# Designing a minibinder for D-sedoheptulose-7-phosphate isomerase

A methionine, reached by two of the binder's helices at once, is the landmark of this site on D-sedoheptulose-7-phosphate isomerase from Nocardiopsaceae. Around it lie a leucine, a helix face bearing valines and glutamates, and a loop containing a pair of glycines. The binder is a helical miniprotein of 64 residues.

Target sequence: MNGSAPHEPGASRDIGPAATYLADLTNAIARIDVAALERFVVTVVEALTERRGIFVAGNGGSATAASHIASDWAAATNMLGGPVNVHCLSDNTARLTSLANDTSFEEVFSRQVEAMGRPGDLLVLLSVSGQSPNLVRAVKSARALDIGVLALVGYPGALANLCDTWIELGEGDYGLAEDLHIAVNHMVVRAMQGGVPQVYRPDEATPNRWAKRRDTDGKRGVS

Starting binder: MSPFEEALRDPIFRALYKVARKLYRIVKKGGTPRQKKILRGLERELRKFFPTEEDFQEFLRRLR

The two are predicted to dock like this:
């Protein structure tokens, strides 16, 4: 085959699955529309600062990402005092399963937006496919209530056509898209914190019950 | 147009400025060490929107 070439000497050390994934992630990062990403971050930072309601939703791995994001964004506003208004729409399993059982799985997010949302709030959607019916339905409810809609997608599917702002991340690769969704979460947190990272620093000076082995490296009990 | 009015045209500046204003009011009432550190970080980011240190110091008088 005329296009086949051997690996460069340095590249042959980068053929394992971890190295391959890191190369794919690097390429995905290089393709991000940074201006669109900044607009997304600004929109969320403004809503957090103004204490507007923010609802985060996704399916499968994106449901766990939504839960993580809601926790991080709520924590990011704590330094400003006052109430926390960031919610993951899949965190209350009783509500989720009751809505699914009593109405339909298509309505599990939209019904919660309708019950809790107010004009000026935000709905933030995480979707690799960009086409999940329960997310599309939630957009419809949000727009009827004058709630802004933002999406992080892997493909510009139906959600891209319906949202006020959307970003394509990872080009349909579920792993890359989900990793980059969490990266965007941390960009919002970092912006709220003035660019100051939160860094773990173990206690070195005090002999106490917080032994470095338990605080810094749980594997000391197993190695 | 003043340097502050020019900075306000940038949506990134507006968002960070709002955070800094709210945090400054909290810190004046006895903020935590972490809040004070974040406020200094916000001031460093906000500095980037002013052509000179003198312009930035004038802005800080408005913020504080």

Every structure here is a model, and every effect on binding comes from a calculation, with nothing measured at the bench.

At the start, the binder's helix 2 runs along target E38, V42, E46, T49 and E50, and reaches target M79 and L80. Its helix 3 covers target M79 and the stretch from Q193 to V196. Each round mutates the best design so far, the parent sequence, and is compared with it.

## Round 1: A15K+L16V+I26R

With A15K+L16V+I26R, predicted affinity decreases sharply. In the parent sequence, binder A15 rests against target V42 and E46, binder L16 grazes target A191, and binder I26 leans on target L80. The variant cannot be placed reliably on the target, so there are no new contacts to read.

Long, charged side chains replace two nonpolar ones, and valine is a poorer helix former than leucine. Any of these changes could be responsible, and none is carried forward.

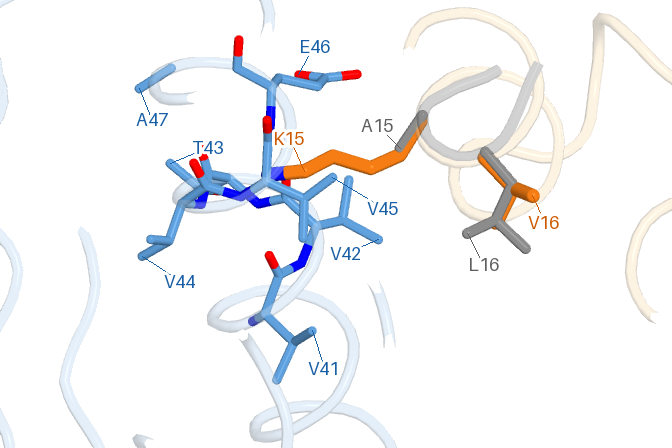
A15K and L16V, with the variant laid onto the parent's pose near target V42, V45 and E46; old side chains are gray, new ones orange and target residues blue. Throughout, dashed lines are the polar contacts of just the one model drawn; the description keeps to bonds found in a majority of the models.

## Round 2: P11G

P11G is expected to reduce affinity. Binder position 11 lies in the loop before helix 2, and either residue only brushes target V42 and E46. Elsewhere, binder R34 picks up a contact with target M79.

These contacts don't explain the loss. Possibly the rigid proline helps hold the start of helix 2 in place, while glycine loosens it. P11 stays.

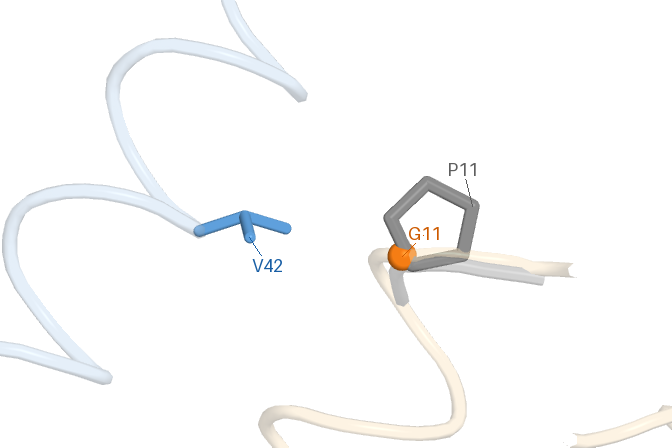
P11G beside target V42.

## Round 3: V19L

Predicted binding is stronger with V19L. The valine, on binder helix 2, reaches only target T49. Leucine keeps that contact and extends to target L80 and M192. Binder K22 also gains a hydrogen bond to the backbone of target T49, while binder R34 loses its bond to target Q193.

The likely explanation is that the extra carbon lets the side chain fill a hydrophobic hollow that valine is too short to occupy. V19L joins the parent sequence.

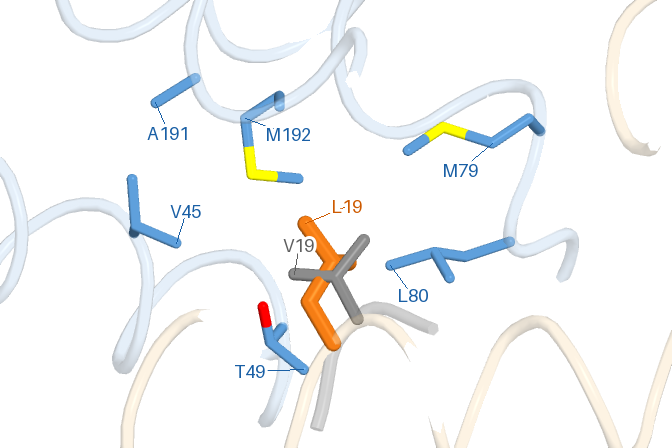
V19L among target V45, T49, M79, L80, A191 and M192.

## Round 4: K37L

K37L leaves predicted affinity essentially unchanged. The lysine on binder helix 3 makes only glancing contact with target V196, and leucine settles against it more fully. A close approach between the positive charges of binder K22 and target R51 also disappears.

Both changes look favorable on paper, but this contact may be too peripheral for added hydrophobicity to matter. The lysine is retained.

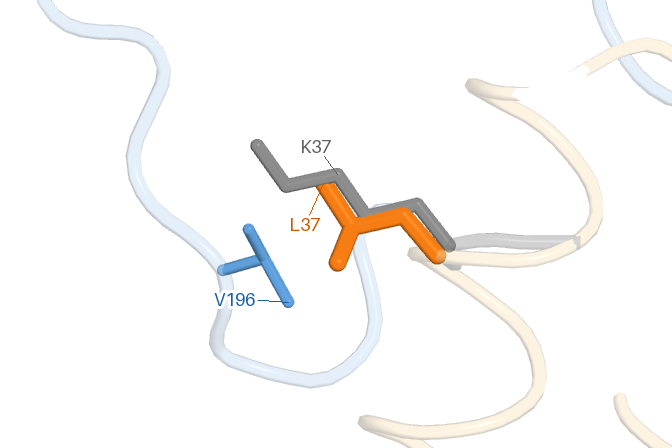
K37L next to target V196.

## Round 5: K18A

Predicted binding is about the same with K18A. Binder K18, on helix 2, forms salt bridges with target E46 and E50. Alanine gives them up and just skims target T49, and binder K22 loses its contact with target L80.

Surface salt bridges often contribute little, because water solvates the separated charges well. Alanine's preference for helices might also offset a small loss. The mutation is not adopted.

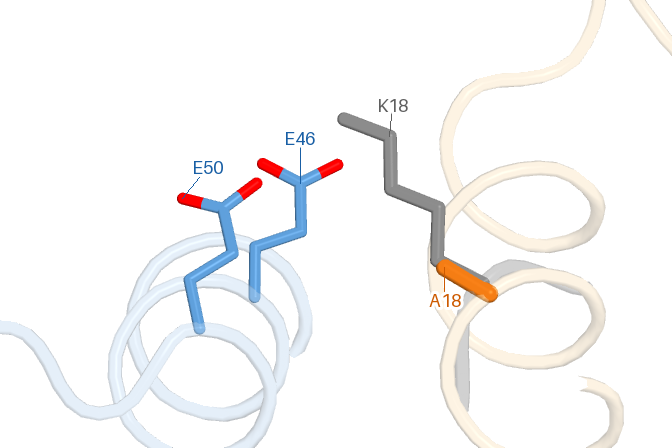
K18A opposite target E46 and E50.

## Round 6: K18Y

K18Y also has no appreciable effect on predicted affinity. The salt bridges to target E46 and E50 are lost again, and the aromatic ring finds only a faint contact with target T49.

A charged, a tiny and a bulky side chain all fare alike here, which suggests that binder position 18 is a tolerant spot on the rim. K18 remains.

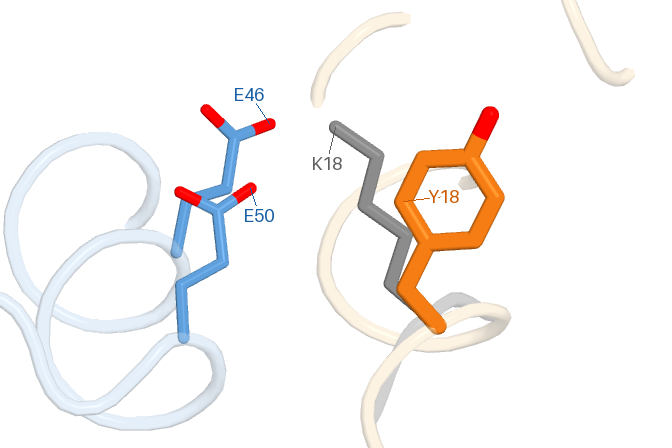
K18Y opposite target E46 and E50.

## Round 7: A15L

A15L is predicted to destabilize the complex severely. The alanine on binder helix 2 sits directly against target V42, and with leucine in its place the model finds no dependable binding arrangement.

The two helices probably pass too closely here to admit a large side chain. That would also fit round 1, although the lysine there came with other mutations. The parent sequence keeps its alanine.

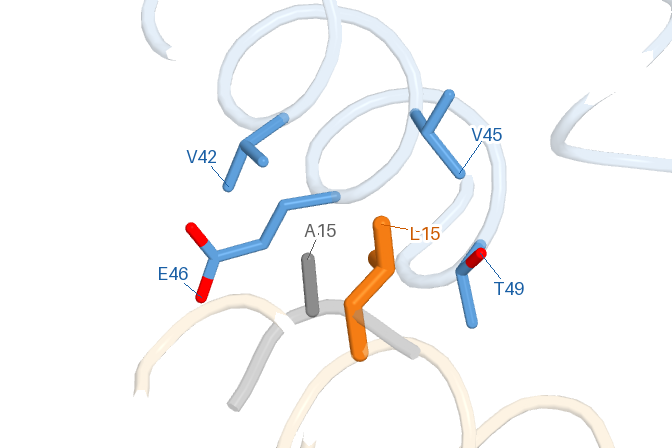
A15L facing target V42, V45, E46 and T49.

## Round 8: L19M

Predicted affinity decreases with L19M. Binder L19 touches target T49, L80 and M192. Methionine keeps M192 and reaches target M79, but lets go of T49 and L80. Binder K22 loses its contact with target L80 as well.

Both side chains are hydrophobic, so shape is the likelier cause. Leucine's forked end seems to span the hollow better than a slim, flexible chain does. L19 is kept.

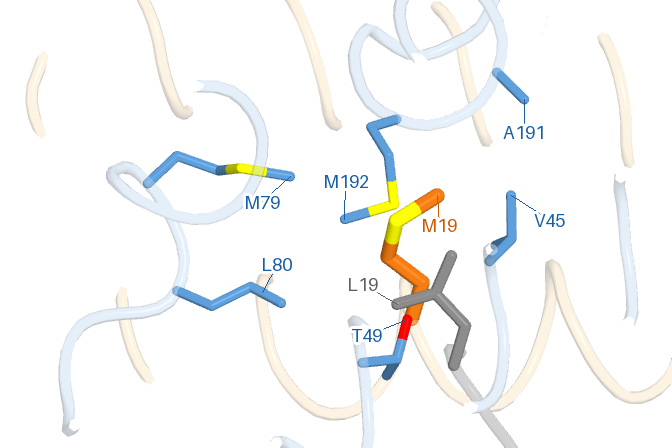
L19M surrounded by target V45, T49, M79, L80, A191 and M192.

## Round 9: A15P

A15P is expected to enhance affinity. Where the parent's alanine contacts target V42, proline contacts both V42 and E46. Binder I12 also gains a contact with target R39.

Proline usually disrupts helices, but it is better tolerated near their beginning, where binder position 15 lies. Its ring folds back onto the backbone, so it plausibly adds contact surface without projecting as far as leucine. It may also adjust how the start of helix 2 meets the target. A15P is carried forward.

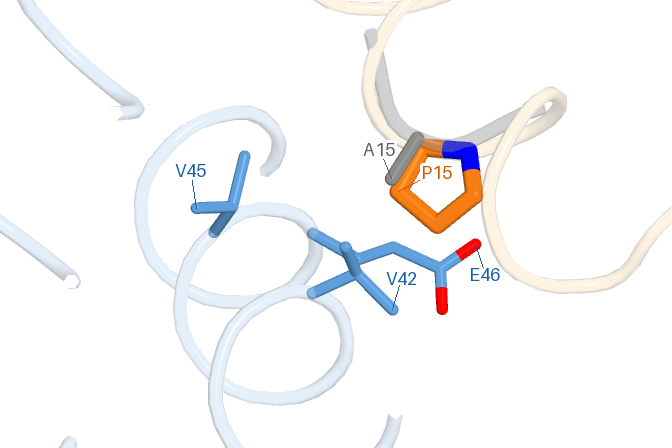
A15P against target V42, V45 and E46.

## Round 10: K22R

Predicted binding holds steady with K22R. On binder helix 2, both residues hydrogen-bond to the backbone of target T49 and lie against target L80, though arginine gives up lysine's additional packing against T49.

The swap preserves a long side chain with a donor at its tip, and it also preserves the positive charge near target R51. That similarity probably explains the neutral result, and K22 stays.

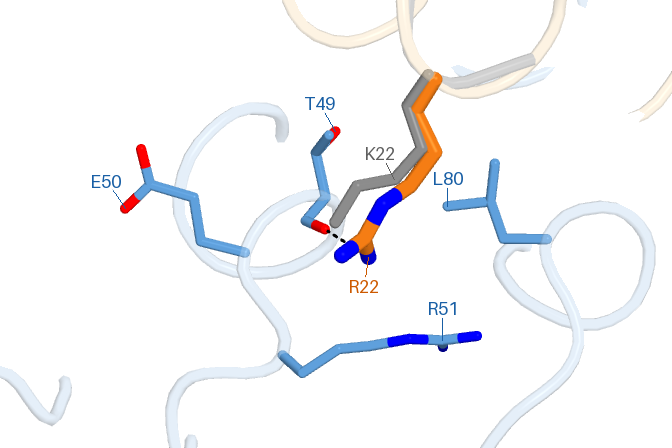
K22R near target T49, E50, R51 and L80.

## Round 11: I38Q

I38Q makes predicted binding weaker. Binder I38, on helix 3, nestles against target M79 and Q193. Glutamine maintains both contacts and adds a hydrogen bond to the backbone of target M192.

An extra hydrogen bond need not be a net gain. The amide must shed water to form it, and probably makes a poorer neighbor for the methionine than isoleucine does. The parent sequence keeps I38.

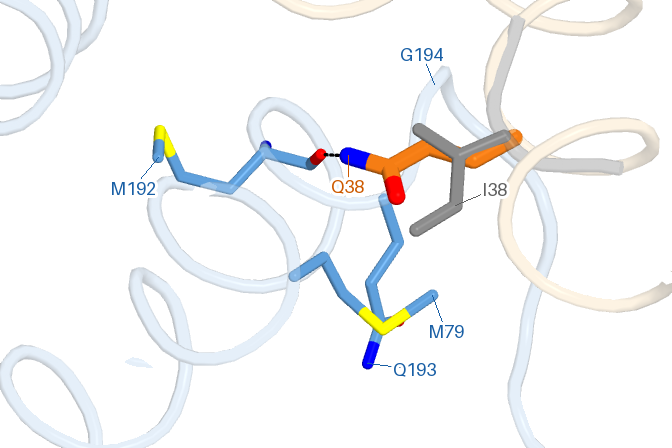
I38Q beside target M79, M192, Q193 and G194.

## Round 12: D55E

D55E is neutral for predicted affinity. Binder position 55 is on helix 4, and neither residue makes a lasting contact with the target. Lengthening an acidic side chain away from the interface would be expected to do little, and the mutation is set aside.

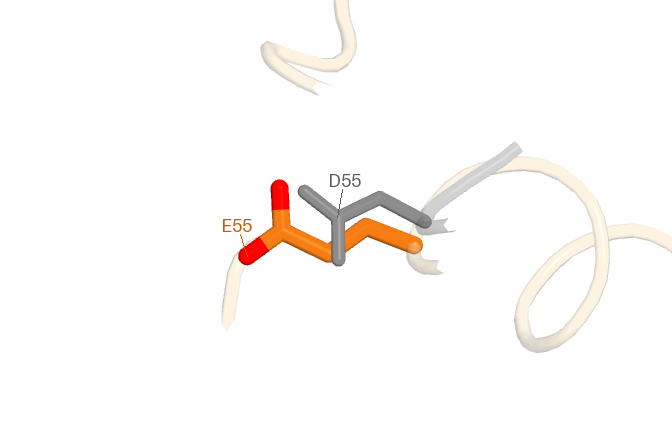
D55E, with no target residue close enough to be drawn.

## Round 13: K37E+L42H+E45Q

Together, K37E+L42H+E45Q are predicted to stabilize the complex. All three lie on binder helix 3. Glutamate at binder position 37 contacts target V196, as the lysine did. Binder L42 simply rests on target G194, whereas histidine keeps that contact and hydrogen-bonds to the backbone of target M192 and G194. Binder Q45 sits against G194, which the earlier glutamate hardly reached. On helix 2, binder L16 gains a contact with target V42, and binder K22 loses its packing against target T49.

Glycine leaves the target's backbone accessible, so polar side chains may suit this stretch. The histidine bonds are an appealing explanation, but no variant separates the three mutations, and the credit belongs to the set. All three enter the parent sequence.

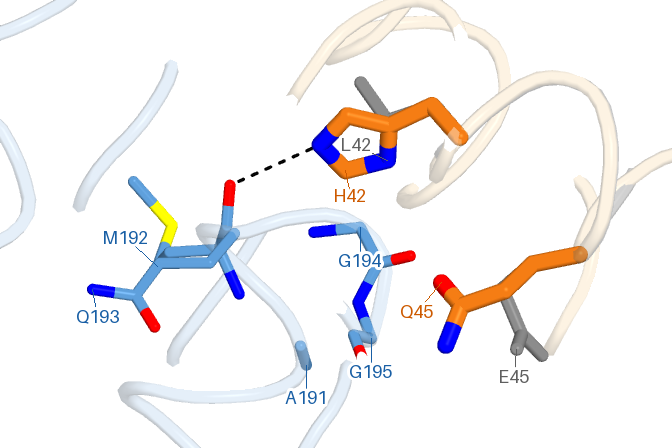
L42H and E45Q along target A191, M192, Q193, G194 and G195.

## Round 14: L19R

Predicted affinity decreases when L19R is introduced. Arginine preserves leucine's contacts with target T49, L80 and M192, and adds hydrogen bonds to the backbone of target A76 and M192. Meanwhile, binder H42 loses its bond to target G194.

Placing a charge in a largely hydrophobic hollow probably costs more than the new bonds return, and the disturbance at binder H42 may add to that cost. Leucine stays.

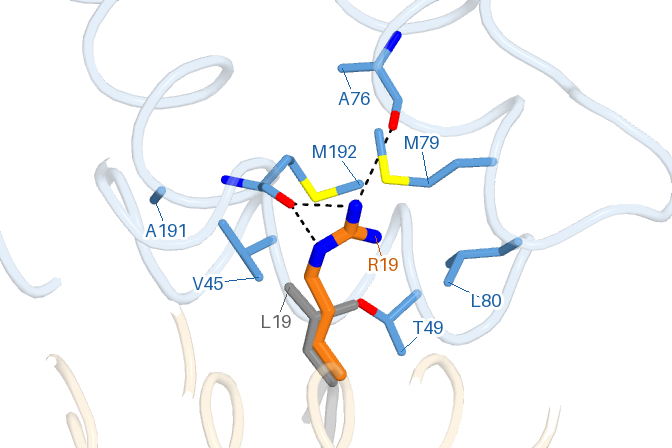
L19R among target T49, A76, M79, L80 and M192.

## Round 15: L16I+L19I+Q45A

Predicted binding is much weaker with L16I+L19I+Q45A. Binder position 16 loses its contact with target V42, and binder position 45 no longer reaches target G194. Binder I19 still meets target T49, L80 and M192, as leucine did. Elsewhere, binder K22 shifts its packing from target L80 to T49, binder L23 picks up L80, and binder R34 bonds to the backbone of target V196.

The two lost contacts could account for the drop. Isoleucine also branches close to the backbone, so it may sit less comfortably in helix 2. The individual effects cannot be separated, and the parent sequence is unchanged.

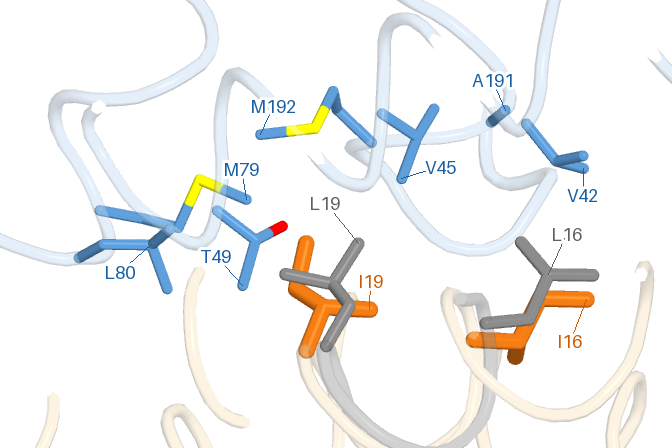
L19I and L16I near target V42, V45, T49, M79, L80, A191 and M192.

## The resulting design

The best design overall comes from round 13 and carries A15P+V19L+K37E+L42H+E45Q. Its predicted binding is far stronger than that of the starting binder, and its interface is modelled with confidence.

Final binder: MSPFEEALRDPIFRPLYKLARKLYRIVKKGGTPRQKEILRGHERQLRKFFPTEEDFQEFLRRLR

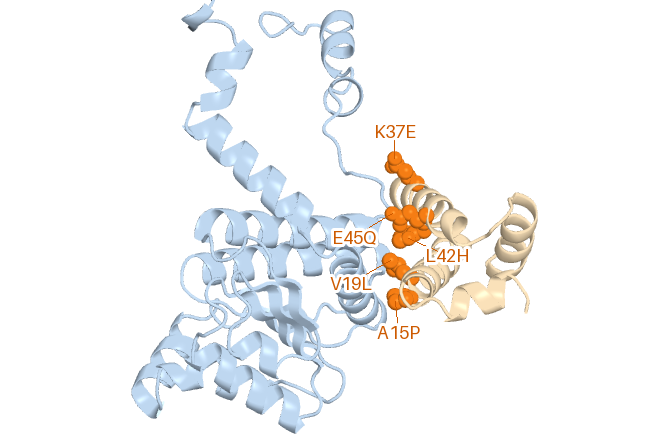
The whole final complex, with the target pale blue, the binder pale orange and the side chains that differ from the start shown as orange spheres.

## What this target wants from a binder

The predictions favor a close hydrophobic fit at the center of the site. At binder position 19, between target T49, L80 and M192, leucine does better than valine, methionine or arginine. Binder position 38, against target M79, favors isoleucine over glutamine. At both positions, the models advise against trading a nonpolar side chain for extra hydrogen bonds.

Against target V42 and E46, binder position 15 needs something compact, with proline preferred to alanine and leucine strongly disfavored. Just before it, binder P11 is better than glycine. Binder I12, L16, I26 and Q35 also contact the target in the final model, though none is tested alone.

Around target M192 and G194, the predictions favor binder H42 and Q45, polar residues that meet the exposed backbone, as a set with E37. Binder K22 bonds to the backbone of target T49, and arginine serves equally well. There is more freedom at binder positions 18, 37 and 55, where none of the single mutations tried shifts predicted affinity appreciably.